# Reshaping a nanobody against an ASCH domain protein

The target is an ASCH domain-containing protein from Nitrosomonas marina.

Target sequence: MKPLFIPLNAWAYEQFEAGTKTDELRRYGPRWNEKTCIPGRPAILSRGYGTKNRMSGTISAFKKVHGSQLNSAYKEAVLRVYGTLDIDVAVISITDLEDIK

Starting nanobody (VHH): QVQLQESGGGLVQAGDSLRLSCAASGRTFRRYLFGWFRQAPGKEREFVAGISRSGRYTHYADFVKGRFTISRDNVKNTVYLQMNSLKPEDTAVYYCAAMRYVGGGYTESNVDYWGQGTQVTVSS

The predicted pose of the binder on its target:
């Protein structure tokens, strides 16, 4: 199965790299849903769209969660990025992170 | 799974430098963050330095910032601790530790594998 490509801003990439982040949050939709984020599917985490800073991982879980039902830390992240909690959020859990280089 | 072997310890004078090595065997070296911890006689084991999977990000305990440098070589599967300006208070057994995650910090509860330790003794 083709790896799911997950482009990340610098902060999010650094948190995965530092070992402190395990979930990625996206707006639920055609790109981020139960059919794309299948548990067991390989993932490529990338700092932006370049090829110099990447990690491999495995999708370990997927949840569709309304923004109002998220824990407080995740609500804050969603508000920062999307400006509202009145959206469905794709919560993408990733394990087995490994530096590619 | 992962086996860690420290080396490079010894007896040195205050003000000297020493370089510790941690050779890792087993698969998936690049999957782990690494740390150095130390334990002086009669004390709890404490964090010294940590390094991310790529080696790009490092973290140091307050007492060693500026004197010690952690690094890693992902080709040789080795982690290093360069210790400069050593003090008698640095006398301890130094342990290499491998972690997959460090949520909540570089703590013993996050350690997946420990090395057996190498003794560093700093005399006045």
């Amino acid at each position: 199965m083709k790896p799911l490509f997950i482009p990340l801003n610098a902060w999010a990439y650094e948190q995965f790299e530092a070992g402190t982040k395990t979930d990625e949050l996206r707006r639920y939709g055609p790109r981020w849903n139960e059919k794309t984020c299948i548990p067991g599917r390989p993932a490529i985490l990338s700092r932006g769209y370049g090829t110099k800073n990447r990690m491999s991982g495995t999708i370990s879980a997927f949840k569709k969660v309304h923004g109002s039902q998220l824990n407080s830390a995740y609500k804050e992240a969603v508000l920062r990025v999307y400006g509202t909690l009145d959206i469905d959020v794709a919560v993408i859990s990733i394990t087995d992170l490994e530096d590619i280089k | 799974q992962v086996q860690l072997q420290e080396s490079g310890g010894g007896l040195v004078q205050a003000g000297d430098s020493l370089r510790l090595s941690c050779a890792a065997s087993g698969r998936t070296f690049r999957r782990y963050l690494f740390g150095w911890f130390r334990q002086a006689p009669g004390k709890e084991r404490e964090f010294v330095a940590g390094i991310s999977r790529s080696g790009r990000y490092t973290h140091y305990a307050d007492f060693v910032k500026g004197r010690f440098t952690i690094s890693r070589d992902n080709v040789k599967n080795t982690v290093y601790l360069q210790m400069n300006s050593l003090k008698p208070e640095d006398t301890a057994v130094y342990y290499c530790a491998a972690m997959r995650y460090v949520g909540g910090g570089y703590t013993e509860s996050n350690v997946d594998y420990w090395g057996q330790g190498t003794q560093v003794t700093v005399s006045s």

The site on the target spans a helix carrying Glu14, Phe16, Glu17 and Ala18, the following loop from Gly19 to Thr22, and an acidic loop from Asp96 to Asp99, with Arg47 on a nearby strand.

Every binding verdict here rests on predicted structures, so structures and outcomes alike were computed, not measured. Numbering is sequential along each chain, not by an antibody scheme. All swaps were made in the nanobody, each variant building on the current lead, initially the starting design.

## Ser52→Ala and Val102→Pro

Ser52 in CDR2 hydrogen-bonded to target Glu17, while Val102 in CDR3 lay against target Gly19, sharing a backbone hydrogen bond. The variant was predicted to bind far more weakly than the current lead. No reliable complex emerged. Alanine lacks a hydroxyl and proline a backbone NH, so either could have broken a bond.

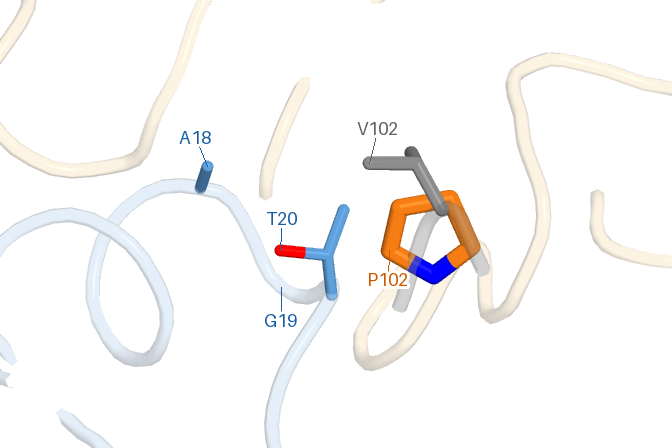
Val102→Pro beside target Ala18, Gly19 and Thr20, with the old side chain gray, the new one orange and the target blue. The close-ups each come from a single predicted structure, whose polar contacts are dashed; some don't hold up in repeat predictions, and the text doesn't count them.

## Ser54→Glu and Val102→Gly

Ser54 in CDR2 held target Glu17 through side-chain and backbone hydrogen bonds, and Val102 covered target Gly19. These swaps were predicted to reduce affinity sharply. The nanobody found no clear placement. Glutamate may have repelled Glu17, and glycine may have loosened CDR3.

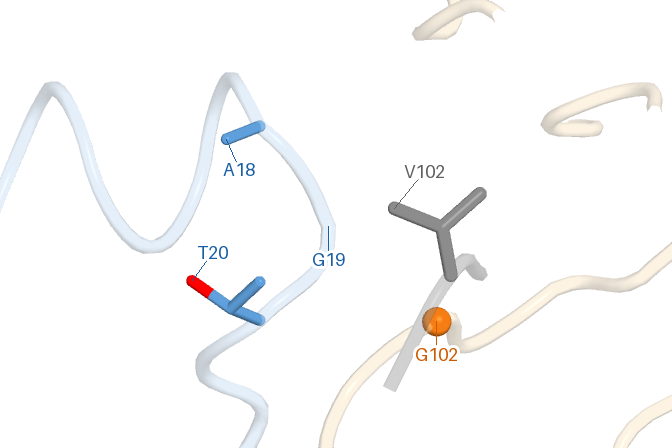
Val102→Gly near target Ala18, Gly19 and Thr20.

## Tyr57→Ile and Val102→Asp

Tyr57 in CDR2 rested on target Glu14 and Glu17, hydrogen-bonding to the former, and Val102 met target Gly19. For this binder, the pair greatly hindered modelled binding. The binding mode became uncertain. Isoleucine gave up the ring and hydroxyl, while aspartate brought a probably unwelcome charge to an acidic site.

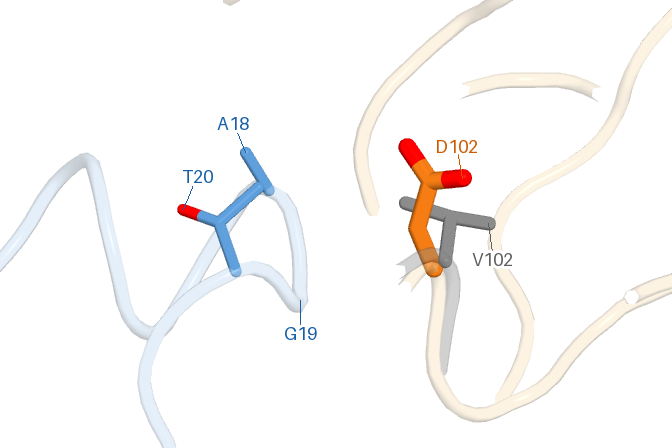
Val102→Asp near target Ala18, Gly19 and Thr20.

## Arg56→Lys and Tyr57→Trp

Arg56 in CDR2 hydrogen-bonded to target Asn53 but sat near the like-charged target Arg47. Tyr57 leaned on the target helix. The swaps were computed to be about neutral for binding, and were not kept. Lys56 formed a salt bridge with target Glu14, while Trp57 touched target Glu14 and Ala18 and hydrogen-bonded to Glu17. Retaining a cation and an aromatic donor apparently traded comparable contacts.

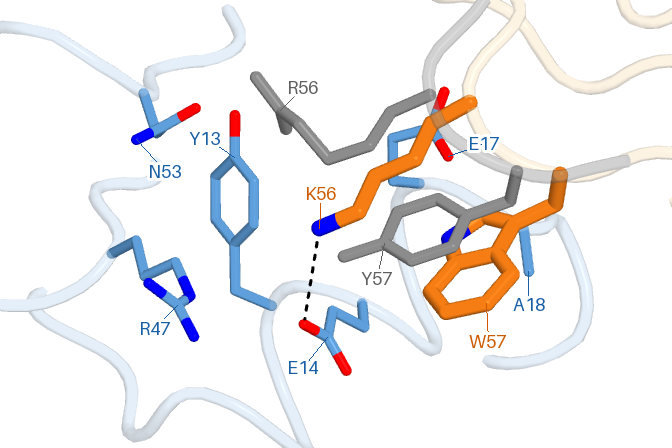
Arg56→Lys and Tyr57→Trp among target Glu14, Glu17, Ala18, Arg47 and Asn53.

## Ser52→Tyr and Val102→His

Ser52 and Val102 bonded to target Glu17 and Gly19, respectively. In the predictions, this change seemed to hurt badly. No trustworthy pose remained, perhaps because one or both rings crowded a close-fitting spot.

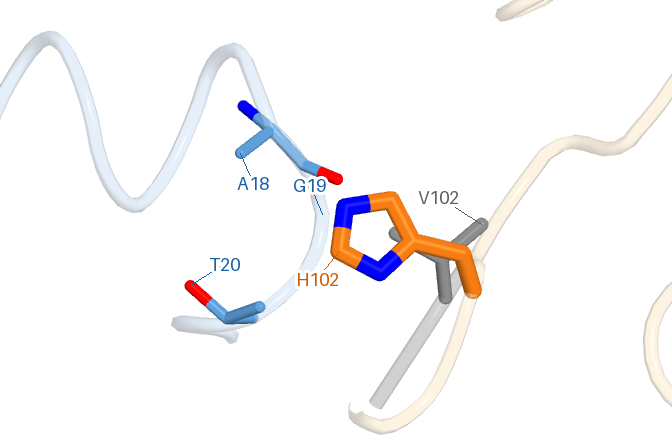
Val102→His near target Ala18, Gly19 and Thr20.

## Arg30→Tyr and Arg56→Lys

Arg30 in CDR1 lay against target Asp99, and Arg56 sat by target Arg47 and Asn53. Calculations indicated that the pair strongly favored complex formation, making this the current lead.

Tyr30 settled against target Glu98. Lys56, though still near Arg47, formed a salt bridge with target Glu17. That glutamate gained a hydrogen bond from the nanobody's Tyr57 and lost those from Ser52 and Ser54. A charged partner may have suited it better, but neither swap was tested alone.

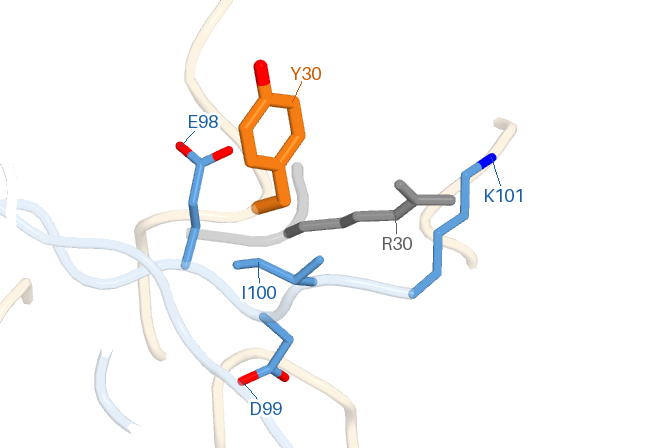
Arg30→Tyr beside target Glu98, Asp99 and Lys101.

## Arg31→Lys and Ser52→Lys

Arg31 in CDR1 touched target Asp96 and formed a salt bridge with target Glu98, while Ser52 now only grazed target Glu17. The variant was expected to bind much more weakly than the current lead. It could not be placed reliably. Lysine may have lacked arginine's broad bonding group at 31, or been too long at 52.

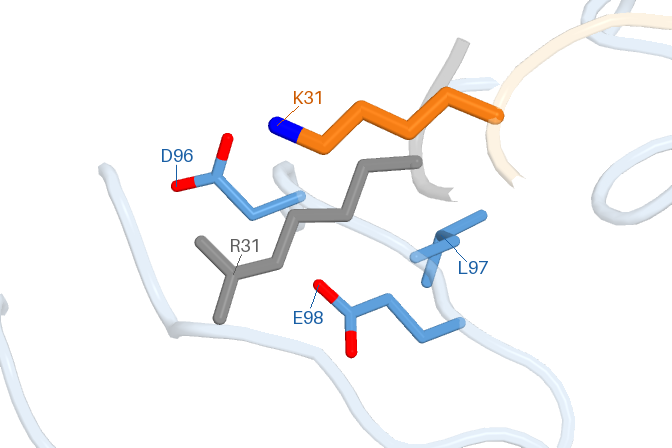
Arg31→Lys beside target Asp96, Leu97 and Glu98.

## Tyr30→Ala and Lys56→Ala

Tyr30 rested on target Glu98, and Lys56 paired with target Glu17. Trimming both was predicted to reduce affinity greatly. Ala30 still touched Glu98, but Ala56 hardly reached Glu17, whose hydrogen bonds shifted from the nanobody's Tyr57 back to Ser52 and Ser54. The serines apparently could not offset the lost charge and bulk.

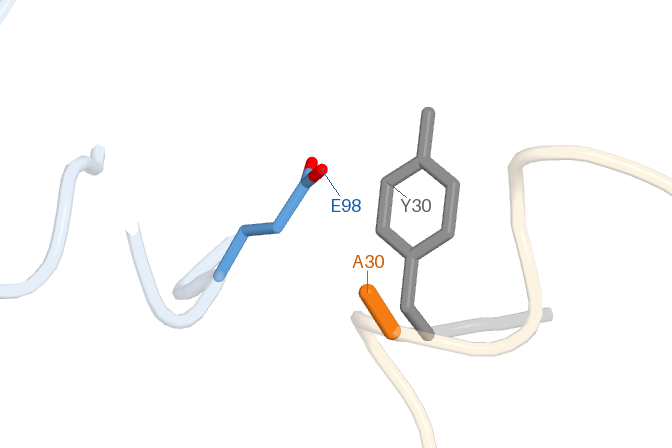
Tyr30→Ala beside target Glu98.

## Tyr30→Arg and Val102→Pro

Tyr30 contacted target Glu98, and Val102 bonded to the backbone of target Gly19. Together the swaps severely hindered predicted binding. No dependable complex formed. Since the starting design accommodated Arg30, proline's disruption of the backbone was the likelier cause.

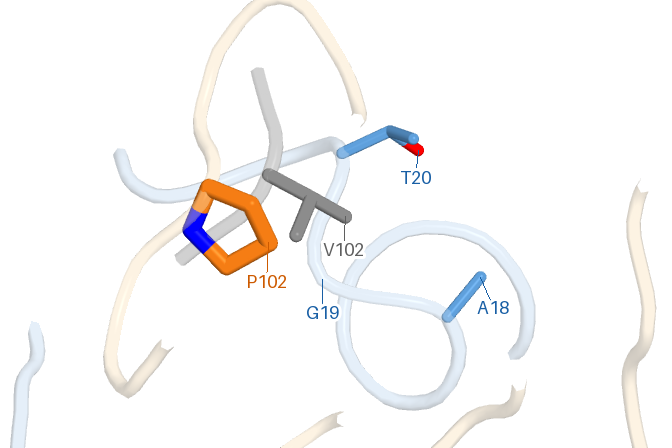
Val102→Pro near target Ala18, Gly19 and Thr20.

## Tyr30→Phe and Tyr101→Pro

Tyr30 touched target Glu98, while Tyr101 in CDR3 spread across target Thr20, Lys21 and Thr22. The pair was computed to be highly unfavorable for binding. The pose became uncertain. Phenylalanine removed only a hydroxyl, whereas proline removed an aromatic surface and may have bent CDR3.

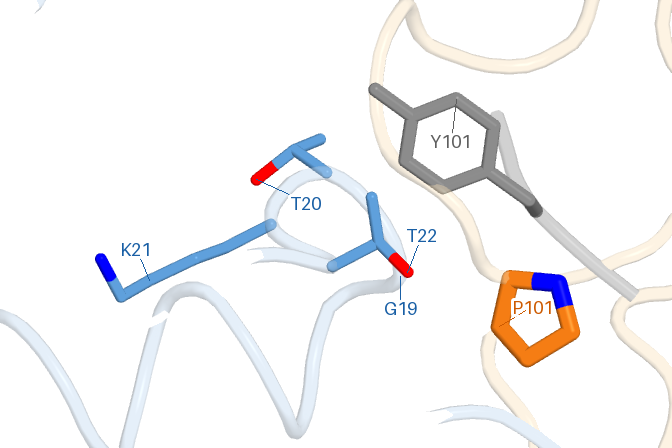
Tyr101→Pro, laid onto the earlier design's pose, beside target Gly19 through Thr22.

## Leu33→Gln and Lys56→Asn

Leu33 in CDR1 covered target Gly19, and Lys56 paired with target Glu17. The change seemed to hurt modelled binding greatly. No convincing arrangement emerged, plausibly because neutral amides could replace neither a nonpolar contact nor a salt bridge.

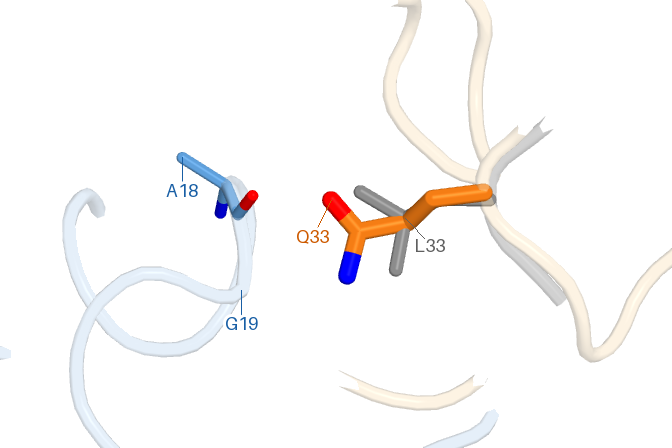
Leu33→Gln beside target Ala18 and Gly19.

## Tyr101→Ile and Gly103→Val

Tyr101 spanned target Thr20 to Thr22, while Gly103 in CDR3 skimmed target Gly19 and Thr20. Calculations indicated that the swaps were roughly neutral toward complex formation, so the current lead stayed. Ile101 touched only Thr22, but Val103 picked up Thr20, perhaps sharing the tyrosine's job.

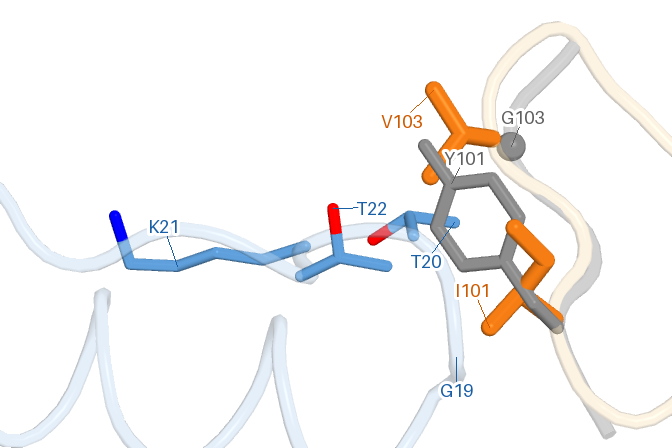
Tyr101→Ile and Gly103→Val along target Gly19 through Thr22.

## Tyr30→Arg and Ser54→Ala

Tyr30 lay against target Glu98, and Ser54 only brushed target Asp99. The variant was predicted to bind far more strongly than the current lead, and replaced it.

Arg30 formed a salt bridge with Glu98 and a hydrogen bond to the Asp99 backbone. Ala54 nestled against Asp99, which also gained a salt bridge from the nanobody's Arg53 in CDR2. Better charge pairing along the acidic loop probably helped, although the swaps' separate shares remained unknown.

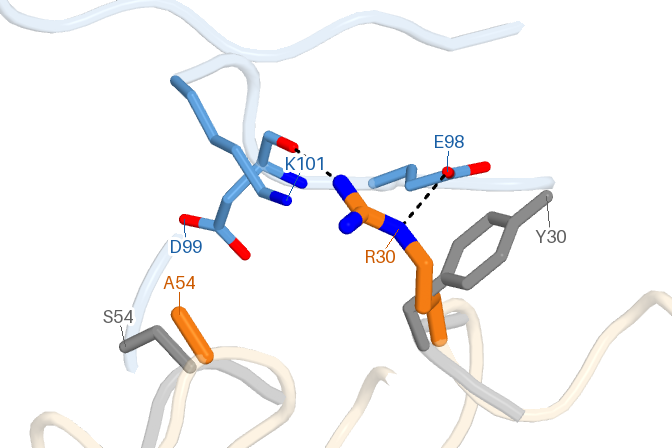
Tyr30→Arg and Ser54→Ala beside target Glu98, Asp99 and Lys101.

## Arg30→Tyr and Val102→Leu

Arg30 gripped target Glu98 and Asp99, while Val102 held target Gly19. These swaps were predicted to reduce affinity substantially. Leu102 kept the backbone bond and also reached target Thr20, which the nanobody's Tyr101 left. Tyr30 merely touched Glu98, and the nanobody's Arg53 lost its bridge to Asp99. The missing salt bridges offered the likeliest explanation.

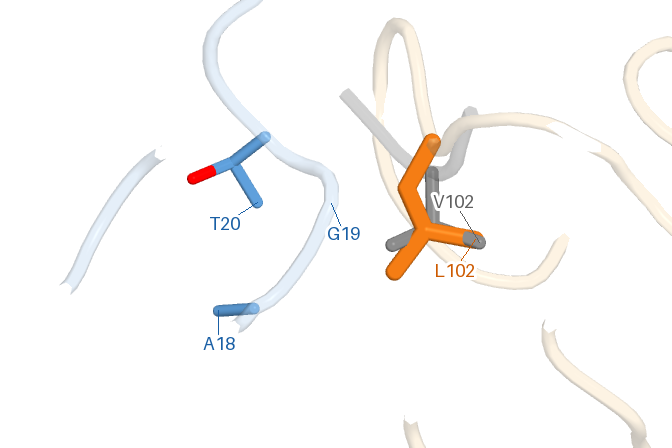
Val102→Leu near target Ala18, Gly19 and Thr20.

## Lys56→Arg and Gly104→Glu

Lys56 paired with target Glu17, while Gly104 in CDR3 had no steady target contact. For this binder, the pair greatly hindered computed binding.

Arg56 kept the salt bridge and bonded to target Asn53, and Glu104 found no lasting partner. The nanobody's Ser52 and Leu33 regained helix contacts, but Arg30 and Arg53 lost their bridges to target Glu98 and Asp99. Arginine may have shifted the pose, or the added negative charge may have opposed the acidic site.

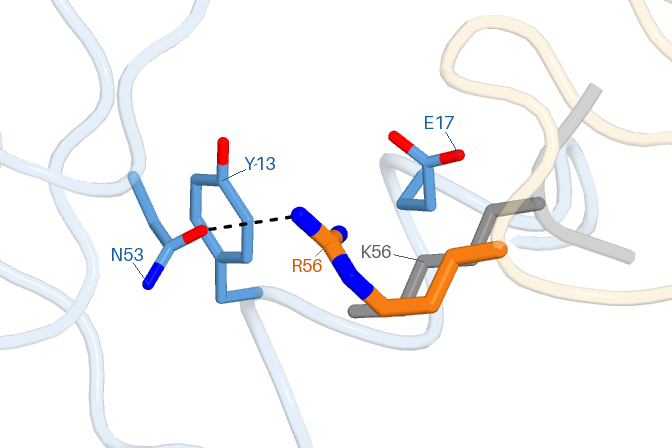
Lys56→Arg near target Tyr13, Glu17 and Asn53.

## Arg31→Tyr and Tyr106→Met

Arg31 formed salt bridges with target Asp96 and Glu98, while Tyr106 in CDR3 grazed target Ala18. The swaps were predicted to be very unfavorable for binding. Tyr31 touched both acids without pairing charges, and Met106 made no steady contact. The nanobody's Arg30, Arg53 and Ala54 all lost interactions with target Asp99, suggesting that the whole acidic loop was held more loosely.

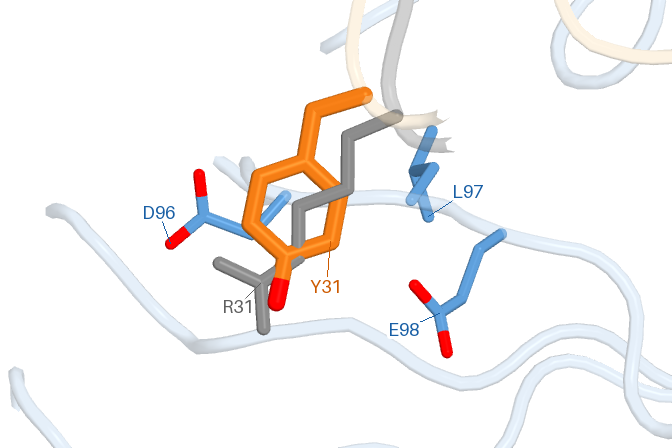
Arg31→Tyr beside target Asp96, Leu97 and Glu98.

## Arg30→Asp and Tyr57→Gly

Arg30 bonded to target Glu98 and Asp99, and Tyr57 covered target Glu17 and Ala18. In the model, the change seemed to hurt severely. No credible pose survived. Aspartate probably repelled the acidic loop, while glycine removed the ring lying on the helix.

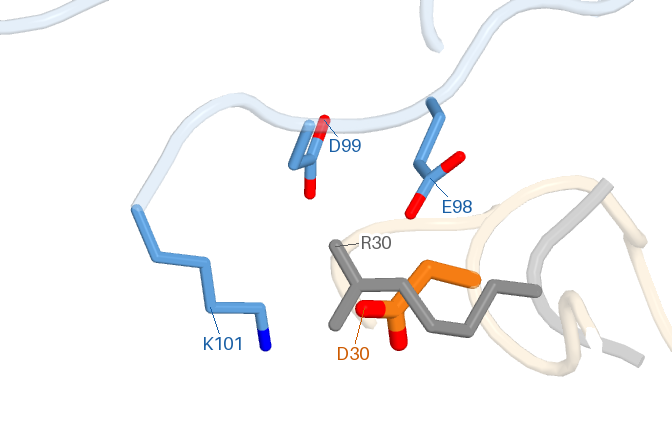
Arg30→Asp beside target Glu98, Asp99 and Lys101.

## Arg30→His and Arg53→Ile

Arg30 paired with target Glu98. Arg53 bonded to the backbone of target Phe16, rested on Leu97 and paired with Asp99. Calculations indicated that the swaps strongly disfavored complex formation. His30 and Ile53 kept only packing against Glu98 and Leu97, respectively, and the nanobody's Arg31 lost its bridge to target Asp96. Packing apparently could not substitute for charge.

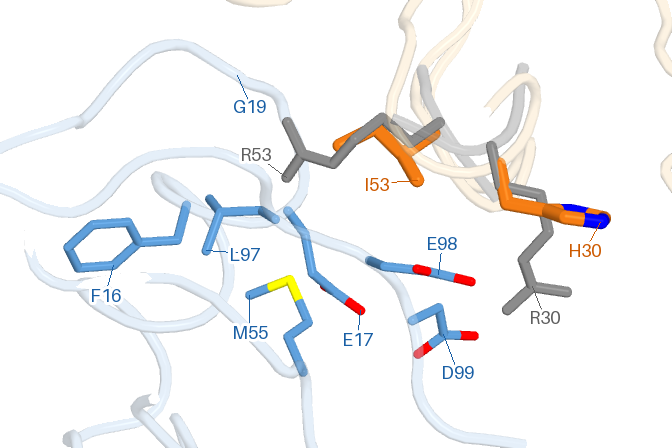
Arg30→His and Arg53→Ile near target Phe16, Leu97, Glu98 and Asp99.

## The resulting design

The best design came from the Tyr30→Arg and Ser54→Ala variant.

Final sequence: QVQLQESGGGLVQAGDSLRLSCAASGRTFRRYLFGWFRQAPGKEREFVAGISRAGKYTHYADFVKGRFTISRDNVKNTVYLQMNSLKPEDTAVYYCAAMRYVGGGYTESNVDYWGQGTQVTVSS

With Arg30 restored, it differed from the start only by Ser54→Ala and Arg56→Lys. It had a confidently modelled interface and was predicted to bind far better than the starting nanobody.

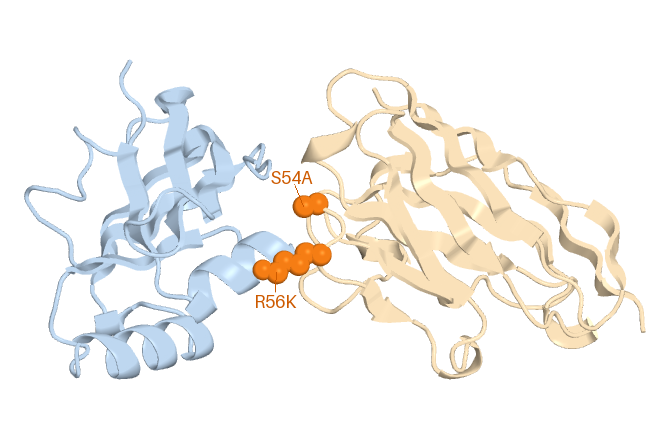
The final complex, with the target pale blue, the nanobody pale orange and side chains that differ from the start as orange spheres.

## What this target wants from a binder

The predictions favored positive charge facing the target's acids: binder Arg30 at Glu98, Arg31 at Asp96 and Glu98, Arg53 at Asp99, and Lys56 at Glu17. They also favored a small alanine at binder position 54 and an aromatic hydrogen-bond donor at 57, against the helix.

Along the target's Gly19 to Thr22 loop, they favored nonpolar surfaces from binder Leu33, Tyr101 and Val102, with the Val102 backbone free to bond to Gly19. Isoleucine at 101 was tolerated alongside valine at 103.

Because swaps came in pairs, individual blame is uncertain, but the predictions argued against adding acidic residues, removing the interface cations, enlarging binder Ser52, or placing proline at 101 or 102.